# Shaping a minibinder against an HPF/RaiA family ribosome-associated protein

The binder covers a mostly helical face of its target, an HPF/RaiA family ribosome-associated protein from a Saprospiraceae bacterium. Nonpolar side chains lie among charged ones here, with a histidine-bearing loop alongside.

Target: MQIIIHEGNAAHETVYPLLENGLKKFENWNPQVISAEVFCRELAGSVPENKQVEIKLNIPGQDLFVSSHKSHYEVAAKDALDKLRRQMRRRKDQLKKTL

Starting binder, 63 residues: LKKRIYKIIEENMDEAVSVAYEMGLRDKIVEIFLKSDESDEYLDDIADVVMENEELKYKILSL

The two are predicted to dock like this:
């Protein structure tokens, strides 16, 4: 799996390895994934939960997309990875039901 | 008690992390996030950190 991370103004030393390690573990369960592209950005506005992490997976025939925004990029990254695991599990369950 | 703290952390992760960072525990929290495997075991590890620190425990229970 190719991993491309756009950390923006996120703390590179902590957020980058967290996302890279999480996506490598995700690939172990999901070898069909071609690439993952991550976007880290700070949202405009006055809310404290303005640290956004988005993950786009490129999979043969279908892309998956998750988004999270939290007060800390590390929390947003873990939440986005958790959402991604749940979406992939649901897709696999639907594929198993196909006759 | 640990079950209560686990549930509070699970429901208020952002706030719990903010309190831990304010108390100088950022490196420990980041280490837990980095070593977590395919389960939600990082929640249990964070709860263990909270249980080891009485001031942090009190603050988390107040969320």
């Amino acid at each position: 799996m190719q991993i491309i991370i756009h950390e923006g103004n996120a703390a590179h030393e902590t957020v980058y390895p967290l996302l890279e390690n999480g996506l490598k573990k995700f690939e172990n369960w999901n070898p069909q994934v071609i690439s993952a592209e991550v976007f880290c950005r700070e949202l405009a506005g006055s809310v404290p939960e303005n640290k956004q992490v988005e993950i786009k997976l490129n999979i043969p025939g279908q892309d998956l997309f998750v988004s999270s925004h939290k007060s800390h990029y590390e929390v947003a990254a873990k939440d986005a990875l958790d959402k991604l695991r749940r979406q992939m599990r649901r897709r696999k369950d639907q594929l198993k039901k196909t006759l | 008690l640990k079950k209560r703290i686990y549930k509070i952390i699970e429901e208020n992760m952002d706030e719990a992390v903010s309190v831990a960072y304010e108390m100088g525990l950022r490196d420990k929290i980041v280490e837990i996030f980095l070593k977590s495997d395919e389960s939600d075991e990082y929640l249990d590890d964070i709860a263990d950190v909270v249980m080891e620190n009485e001031e942090l425990k009190y603050k988390i229970l107040s969320l």

On binder helix 2, Asp14 and Ser18 hydrogen-bond to target Ser71 and His72, respectively. Helix 3 lays Phe33 against target Leu18, and Tyr42 on helix 4 hydrogen-bonds to target Asp82. All structures and changes in binding here are computed, not measured. Mutations are always in the binder, and each variant is built on and compared with the best so far, the working design.

## Leu34 to Val, Ser39 to Lys

Leu34 on helix 3 rests against target Pro17 and Leu18, while Ser39 on helix 4 grazes target Arg85. Under these mutations, predicted binding is better, and both are kept.

Val34 holds the same partners, Lys39 meets target Asp82, and binder Glu38 gains a salt bridge to target Arg89. Better charge pairing may be the reason, though neither mutation is tested alone.

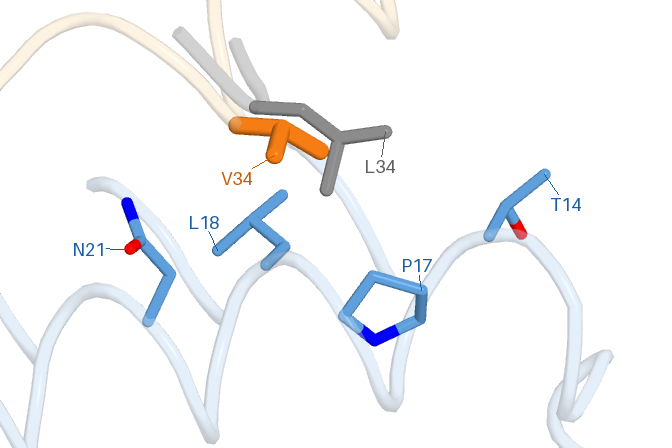
Leu34 to Val is shown near target Pro17 and Leu18, with the old side chain gray, the new one orange and target residues blue. Each close-up shows one of several predicted models, with close polar atoms joined by dashes; the text follows the consensus of the predictions, so the two can differ.

## Arg26 to Ile, Ser36 to Asp

Arg26 on helix 3 forms a salt bridge with target Glu74, and the backbone of loop residue Ser36 hydrogen-bonds to target Lys78. Once both mutations are made, the modelled interaction is severely undermined, and they are dropped.

The binder can no longer be placed reliably. Isoleucine cannot pair with a carboxylate, a plausible cause, although Asp36 may contribute.

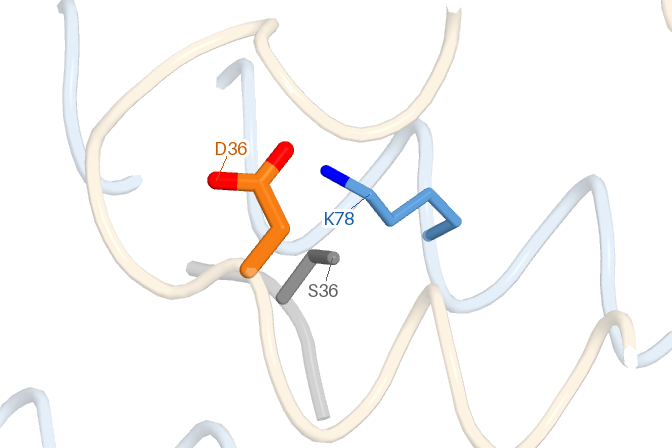
Ser36 to Asp is shown with target Lys78.

## Val30 to Thr

Val30 on helix 3 leans on target Thr14. With threonine here, the binder is predicted to grip about the same, so valine stays.

Thr30 touches the same residue, probably because the two β-branched side chains have nearly the same shape.

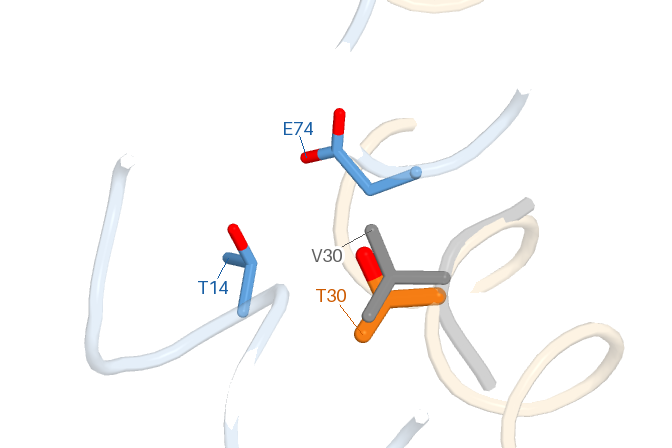
Val30 to Thr appears beside target Thr14 and Glu74.

## Phe33 to Arg

Phe33 nestles among target Leu18, Glu74, Val75 and Lys78, and its backbone hydrogen-bonds to that lysine. If we introduce arginine, we see far looser predicted binding, so phenylalanine stays.

No dependable bound arrangement emerges. A flexible, charged side chain presumably cannot replace a ring lying against nonpolar surface and beside a positive lysine.

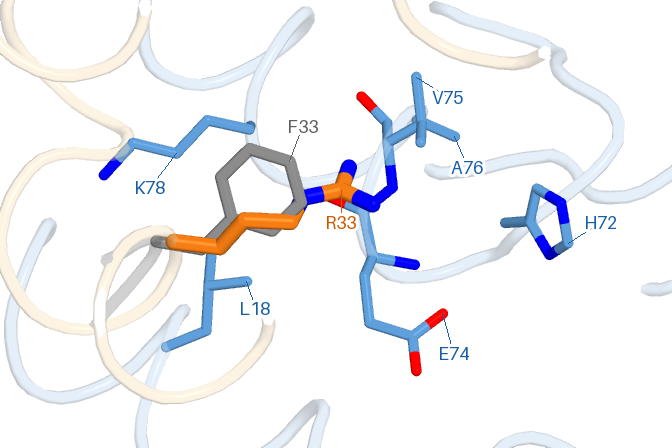
Phe33 to Arg is laid onto the earlier pose, among target Leu18, Glu74, Val75 and Lys78.

## Val17 to Ile, Tyr21 to Asp

On helix 2, Val17 touches target His72 and Val75, and Tyr21 lies against the same histidine. Consider this pair, which tends to worsen binding in the prediction and is set aside.

Ile17 keeps its partners, but Asp21 finds no lasting contact, and binder Lys39 leaves target Asp82. Aspartate may be too short and polar to cover the histidine.

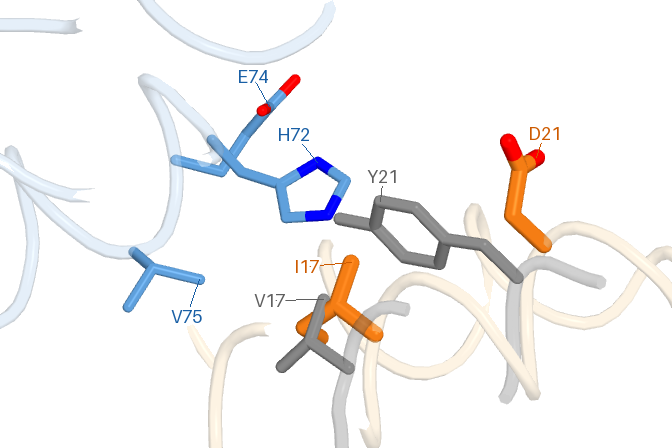
Val17 to Ile and Tyr21 to Asp appear with target His72, Glu74 and Val75.

## Tyr21 to Leu

Tyr21, still against target His72, now changes alone. Given leucine, the model expects improved binding, and this becomes the working design.

Leu21 keeps the histidine contact and binder Glu22 joins it. Binder Arg26 reaches target Thr14, and the Val34 backbone hydrogen-bonds to target Lys25. Meanwhile, binder Met13, Val17 and Phe33 lose touch with target Val75, His72 and Glu74, respectively. A smaller nonpolar side chain seems to let the binder reseat while still covering the histidine.

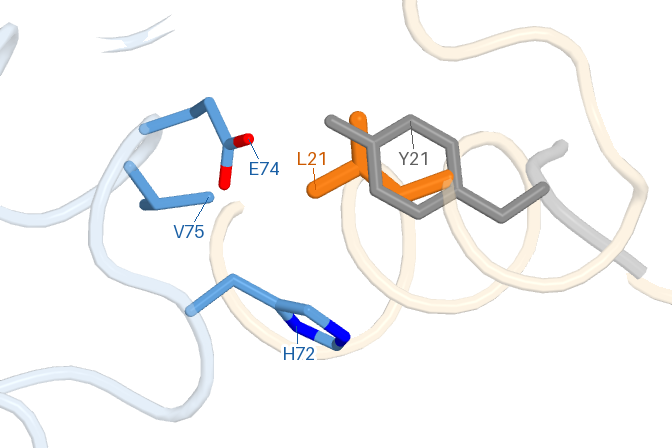
Tyr21 to Leu is drawn with target His72, Glu74 and Val75.

## Val17 to Leu, Arg26 to His

Val17 touches target Val75, while Arg26 lies along target Thr14 and pairs with Glu74. Under these mutations, computed binding is worse, and neither is kept.

Leu17 still meets target Val75 and His26 still meets Thr14, but the salt bridge is gone, and binder Asp14 sits less snugly against target Ser71. Histidine, shorter and mostly neutral, is probably a poor substitute for arginine.

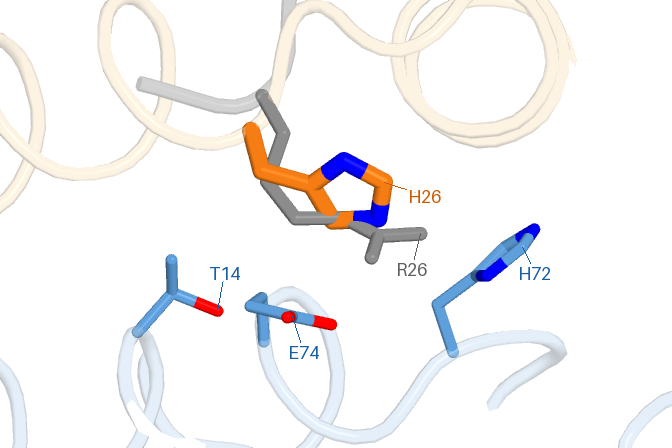
Arg26 to His is shown near target Thr14, His72 and Glu74.

## Phe33 to Tyr, Val34 to Arg

Phe33 contacts target Leu18 and Lys78, and Val34 contacts target Leu18 and Asn21. Once both are replaced, the predicted interaction is essentially preserved, and the working design stands.

Tyr33 reproduces the ring's contacts, Arg34 keeps target Leu18 but loses Asn21, and both backbone hydrogen bonds survive. Retaining a six-membered aromatic ring probably explains the tolerance at 33.

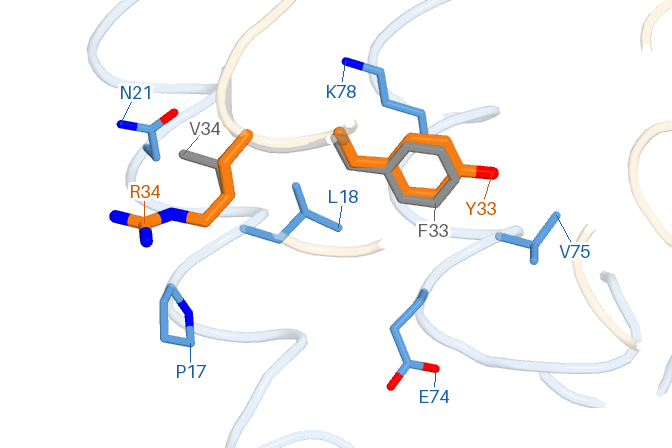
Phe33 to Tyr and Val34 to Arg appear with target Leu18, Asn21 and Lys78.

## Phe33 to Tyr, Glu38 to Lys

Phe33 sits against target Leu18 and Lys78, and loop residue Glu38 forms salt bridges with target Arg85 and Arg89. With this pair, the binder's predicted grip is far worse, and both are discarded.

Tyr33 again keeps its contacts, but Lys38 has no stable partner. Binder Asp14 shifts from target Ser71 to Lys70 and Val75, and binder Glu15 nears the like-charged target Glu49. Since tyrosine is tolerated in the previous variant, charge reversal beside the arginines is the likelier cause.

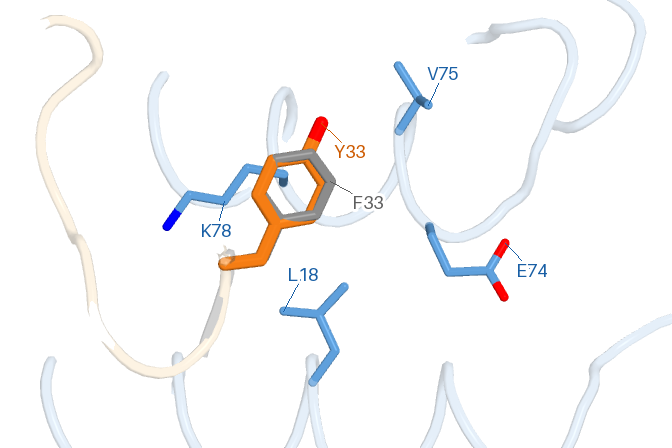
Phe33 to Tyr is drawn among target Leu18, Glu74, Val75 and Lys78.

## Val30 to Thr, Phe33 to Ile

Val30 touches target Thr14, one helical turn from where Phe33 meets target Leu18 and Lys78. If we introduce both mutations, modelled binding becomes far looser, so neither is kept.

The binder's placement becomes uncertain. Thr30 alone makes little difference on an earlier design, which points to Ile33. Hydrophobicity apparently is not enough without the flat ring.

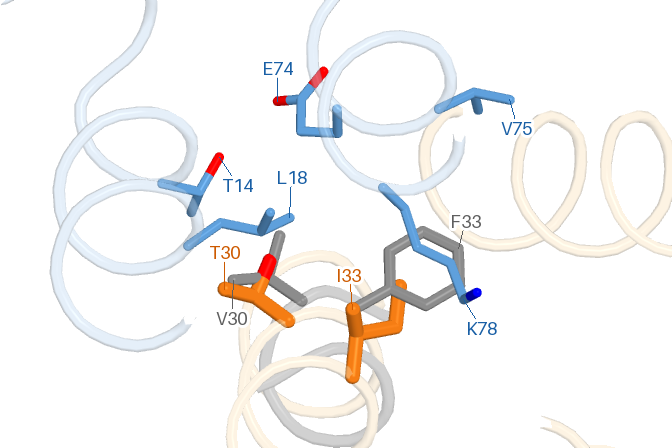
Phe33 to Ile and Val30 to Thr appear with target Thr14, Leu18 and Lys78.

## Asp37 to Ser

Loop residue Asp37 forms salt bridges with target Lys25 and Arg85. Consider serine here, which tends to leave predicted binding alone and is not carried forward.

Ser37 still touches target Arg85, but the bridges are lost. They may add little, as is common where water competes for charged groups.

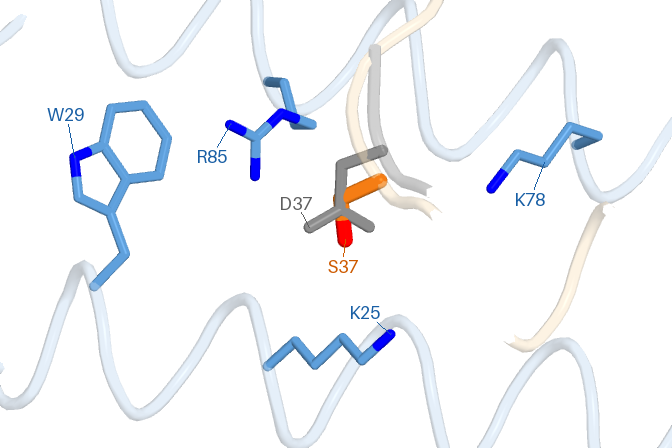
Asp37 to Ser is shown with target Lys25, Trp29, Lys78 and Arg85.

## Arg26 to Tyr, Val34 to Pro

Arg26 contacts target Thr14 and Glu74. Val34 touches target Leu18 and Asn21, with its backbone bonded to Lys25. Given these mutations, the model expects greatly diminished binding, and both are dropped.

There is no trustworthy pose to inspect. Tyrosine removes the positive charge and proline could distort helix 3, so either might be responsible.

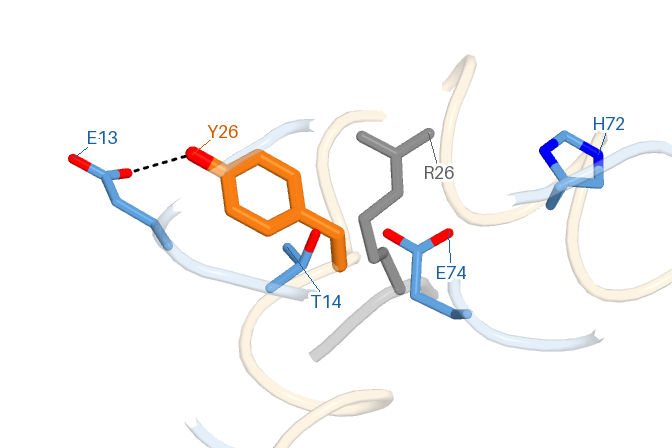
Arg26 to Tyr is drawn near target Glu13, Thr14, His72 and Glu74.

## Met23 to Asn, Asp45 to Lys

Neither Met23, in a loop, nor Asp45, on helix 4, touches the target consistently. Under these mutations, predicted binding is better, and both enter the working design.

The new residues also lack lasting contacts, and binder Asp37 eases away from target Arg85. The contacts do not explain the gain, though an effect on the binder's own fold is possible.

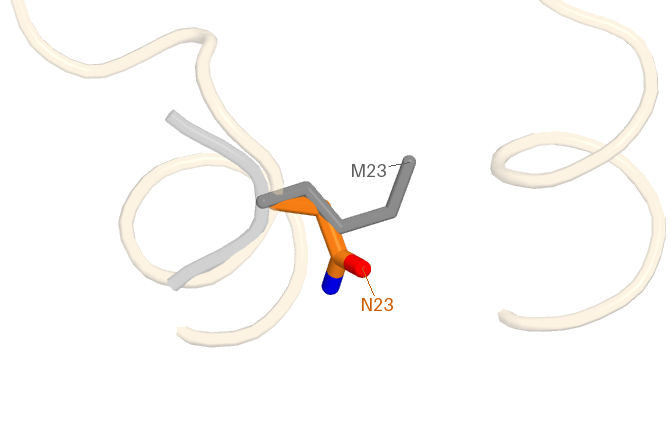
Met23 to Asn is shown with no target residue close enough to draw.

## Asp27 to Asn

Asp27 on helix 3 has no regular partner on the target. Once it becomes asparagine, the modelled interaction is much as before, so aspartate stays.

Asn27 finds no partner either, suggesting that this charge matters little.

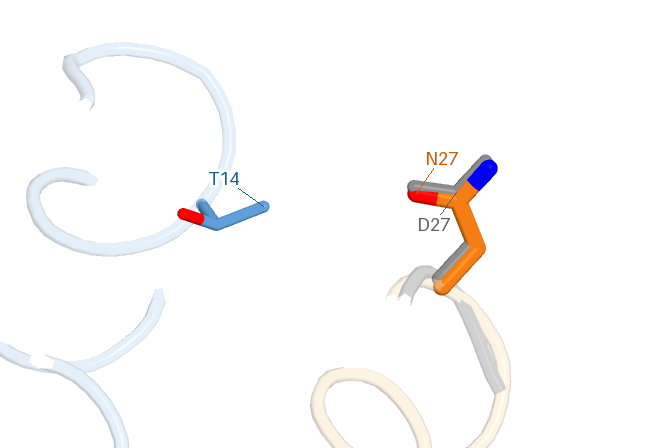
Asp27 to Asn appears with target Thr14.

## Asp14 to Ala, Glu38 to Asp

Asp14 lies against target Lys70, near the like-charged Glu49, and hydrogen-bonds to the side chain and backbone of target Ser71. Glu38 pairs with target Arg85. With both shortened, the binder is expected to grip far worse, and the variant is dropped.

Ala14 only brushes target Lys70 and Val75, and Asp38 loses the salt bridge. Binder Ser18 picks up target Ser71 and binder Asp37 returns to target Arg85, evidently without compensating. Lost hydrogen bonds and lost reach could both contribute.

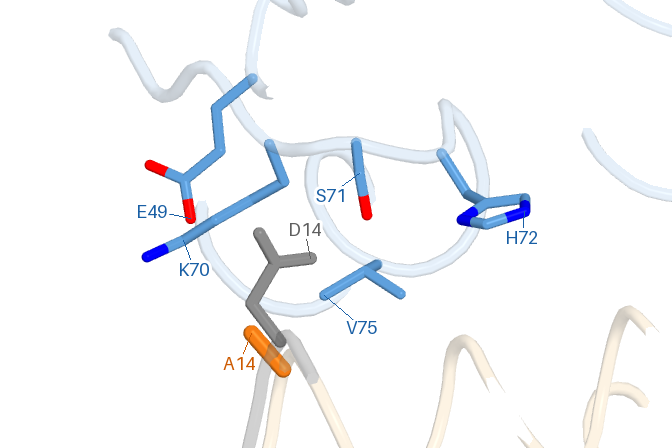
Asp14 to Ala is shown among target Glu49, Lys70, Ser71 and Val75.

## Arg26 to Asn, Phe33 to His

Arg26 touches target Thr14 and pairs with Glu74, while Phe33 covers target Leu18 and Lys78. If we introduce these mutations, we see much looser computed binding, and neither is kept.

The model settles on no convincing complex. Asparagine lacks arginine's charge and length, and histidine's ring is smaller and more polar, so both may weaken the hold of helix 3.

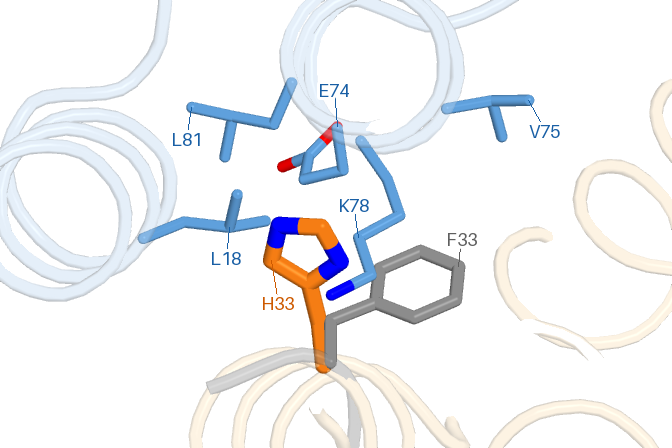
Phe33 to His is laid onto the earlier pose, near target Leu18, Val75, Lys78 and Leu81.

## Arg4 to Ile, Ser36 to Trp

Arg4 on helix 1 makes no persistent target contact, and Ser36 hydrogen-bonds through its backbone to target Lys78. Given this pair, the model expects improved binding, and both are kept.

Trp36 retains the backbone bond, and Ile4 remains off the interface. Binder Glu22 gains a hydrogen bond to target His72, and binder Asp37 settles against target Arg85. The benefit may be indirect and cannot be assigned to either mutation.

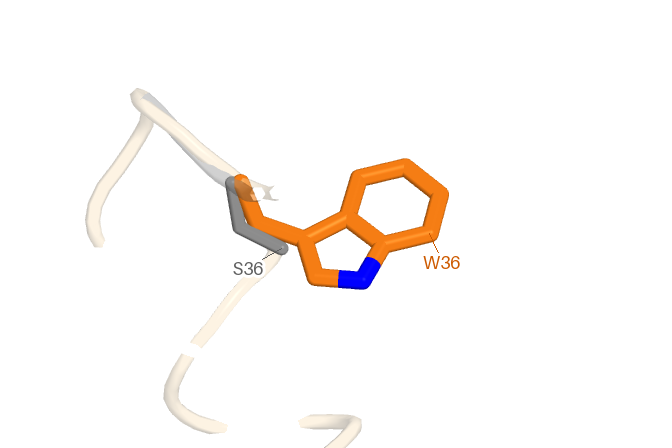
Ser36 to Trp is shown without target residues, none being near enough to draw.

## Arg26 to Pro, Asp37 to Gly

Arg26 touches target Thr14 and bridges to Glu74, while Asp37 touches target Arg85 and bridges to Lys25. Under these mutations, predicted binding is far worse, and the working design stands.

No reliable docking remains. Since serine is tolerated at 37, suspicion falls on proline, which removes a charge and may disturb helix 3, although glycine could also loosen the loop.

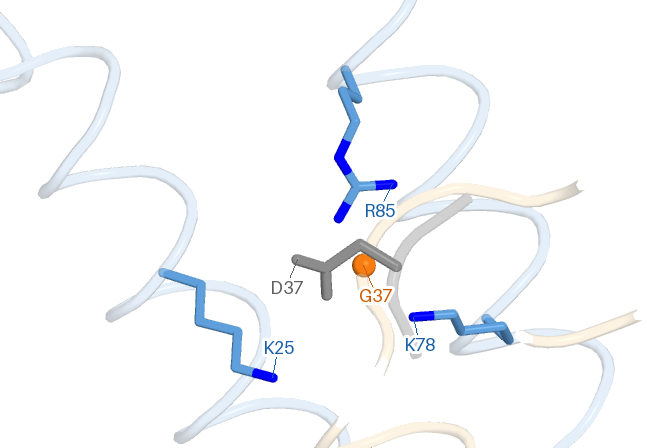
Asp37 to Gly appears with target Lys25, Lys78 and Arg85.

## The final design and what this target wants

The best design overall carries Arg4 to Ile, Tyr21 to Leu, Met23 to Asn, Leu34 to Val, Ser36 to Trp, Ser39 to Lys and Asp45 to Lys. It is predicted to bind far better than the starting binder, with a confidently modelled interface.

Final binder: LKKIIYKIIEENMDEAVSVALENGLRDKIVEIFVKWDEKDEYLDKIADVVMENEELKYKILSL

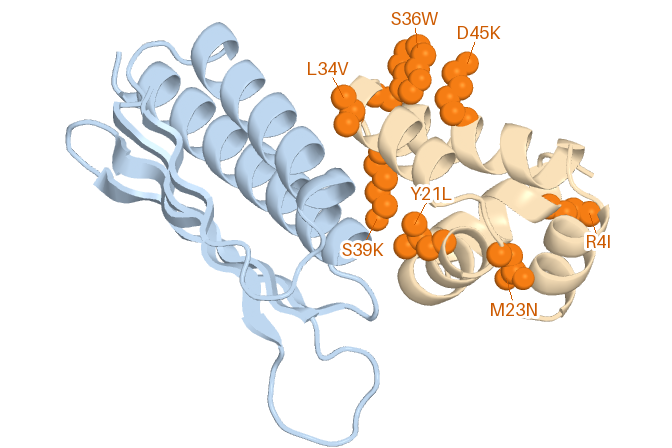
The final complex has the target in pale blue and the binder in pale orange, with side chains that differ from the start as orange spheres.

The predictions favor a six-membered aromatic ring at binder position 33, against target Leu18 and Lys78, and arginine at 26, opposite target Glu74. Every variant replacing that arginine fares worse, though each carries a second mutation. Leucine is preferred to tyrosine at 21, over target His72, while 30 accepts valine or threonine, and 34 and 37 allow some variety.

Around this core, on the evidence of paired mutations, the predictions favor aspartate at 14 to hydrogen-bond with target Ser71, and glutamate at 38 to reach target Arg85 or Arg89. Binder Ser18 and Tyr42 also supply hydrogen bonds but are untested. The predictions argue against arginine, isoleucine or histidine at 33, aspartate at 21, proline in helix 3, and shortening the acid at 38 or reversing its charge.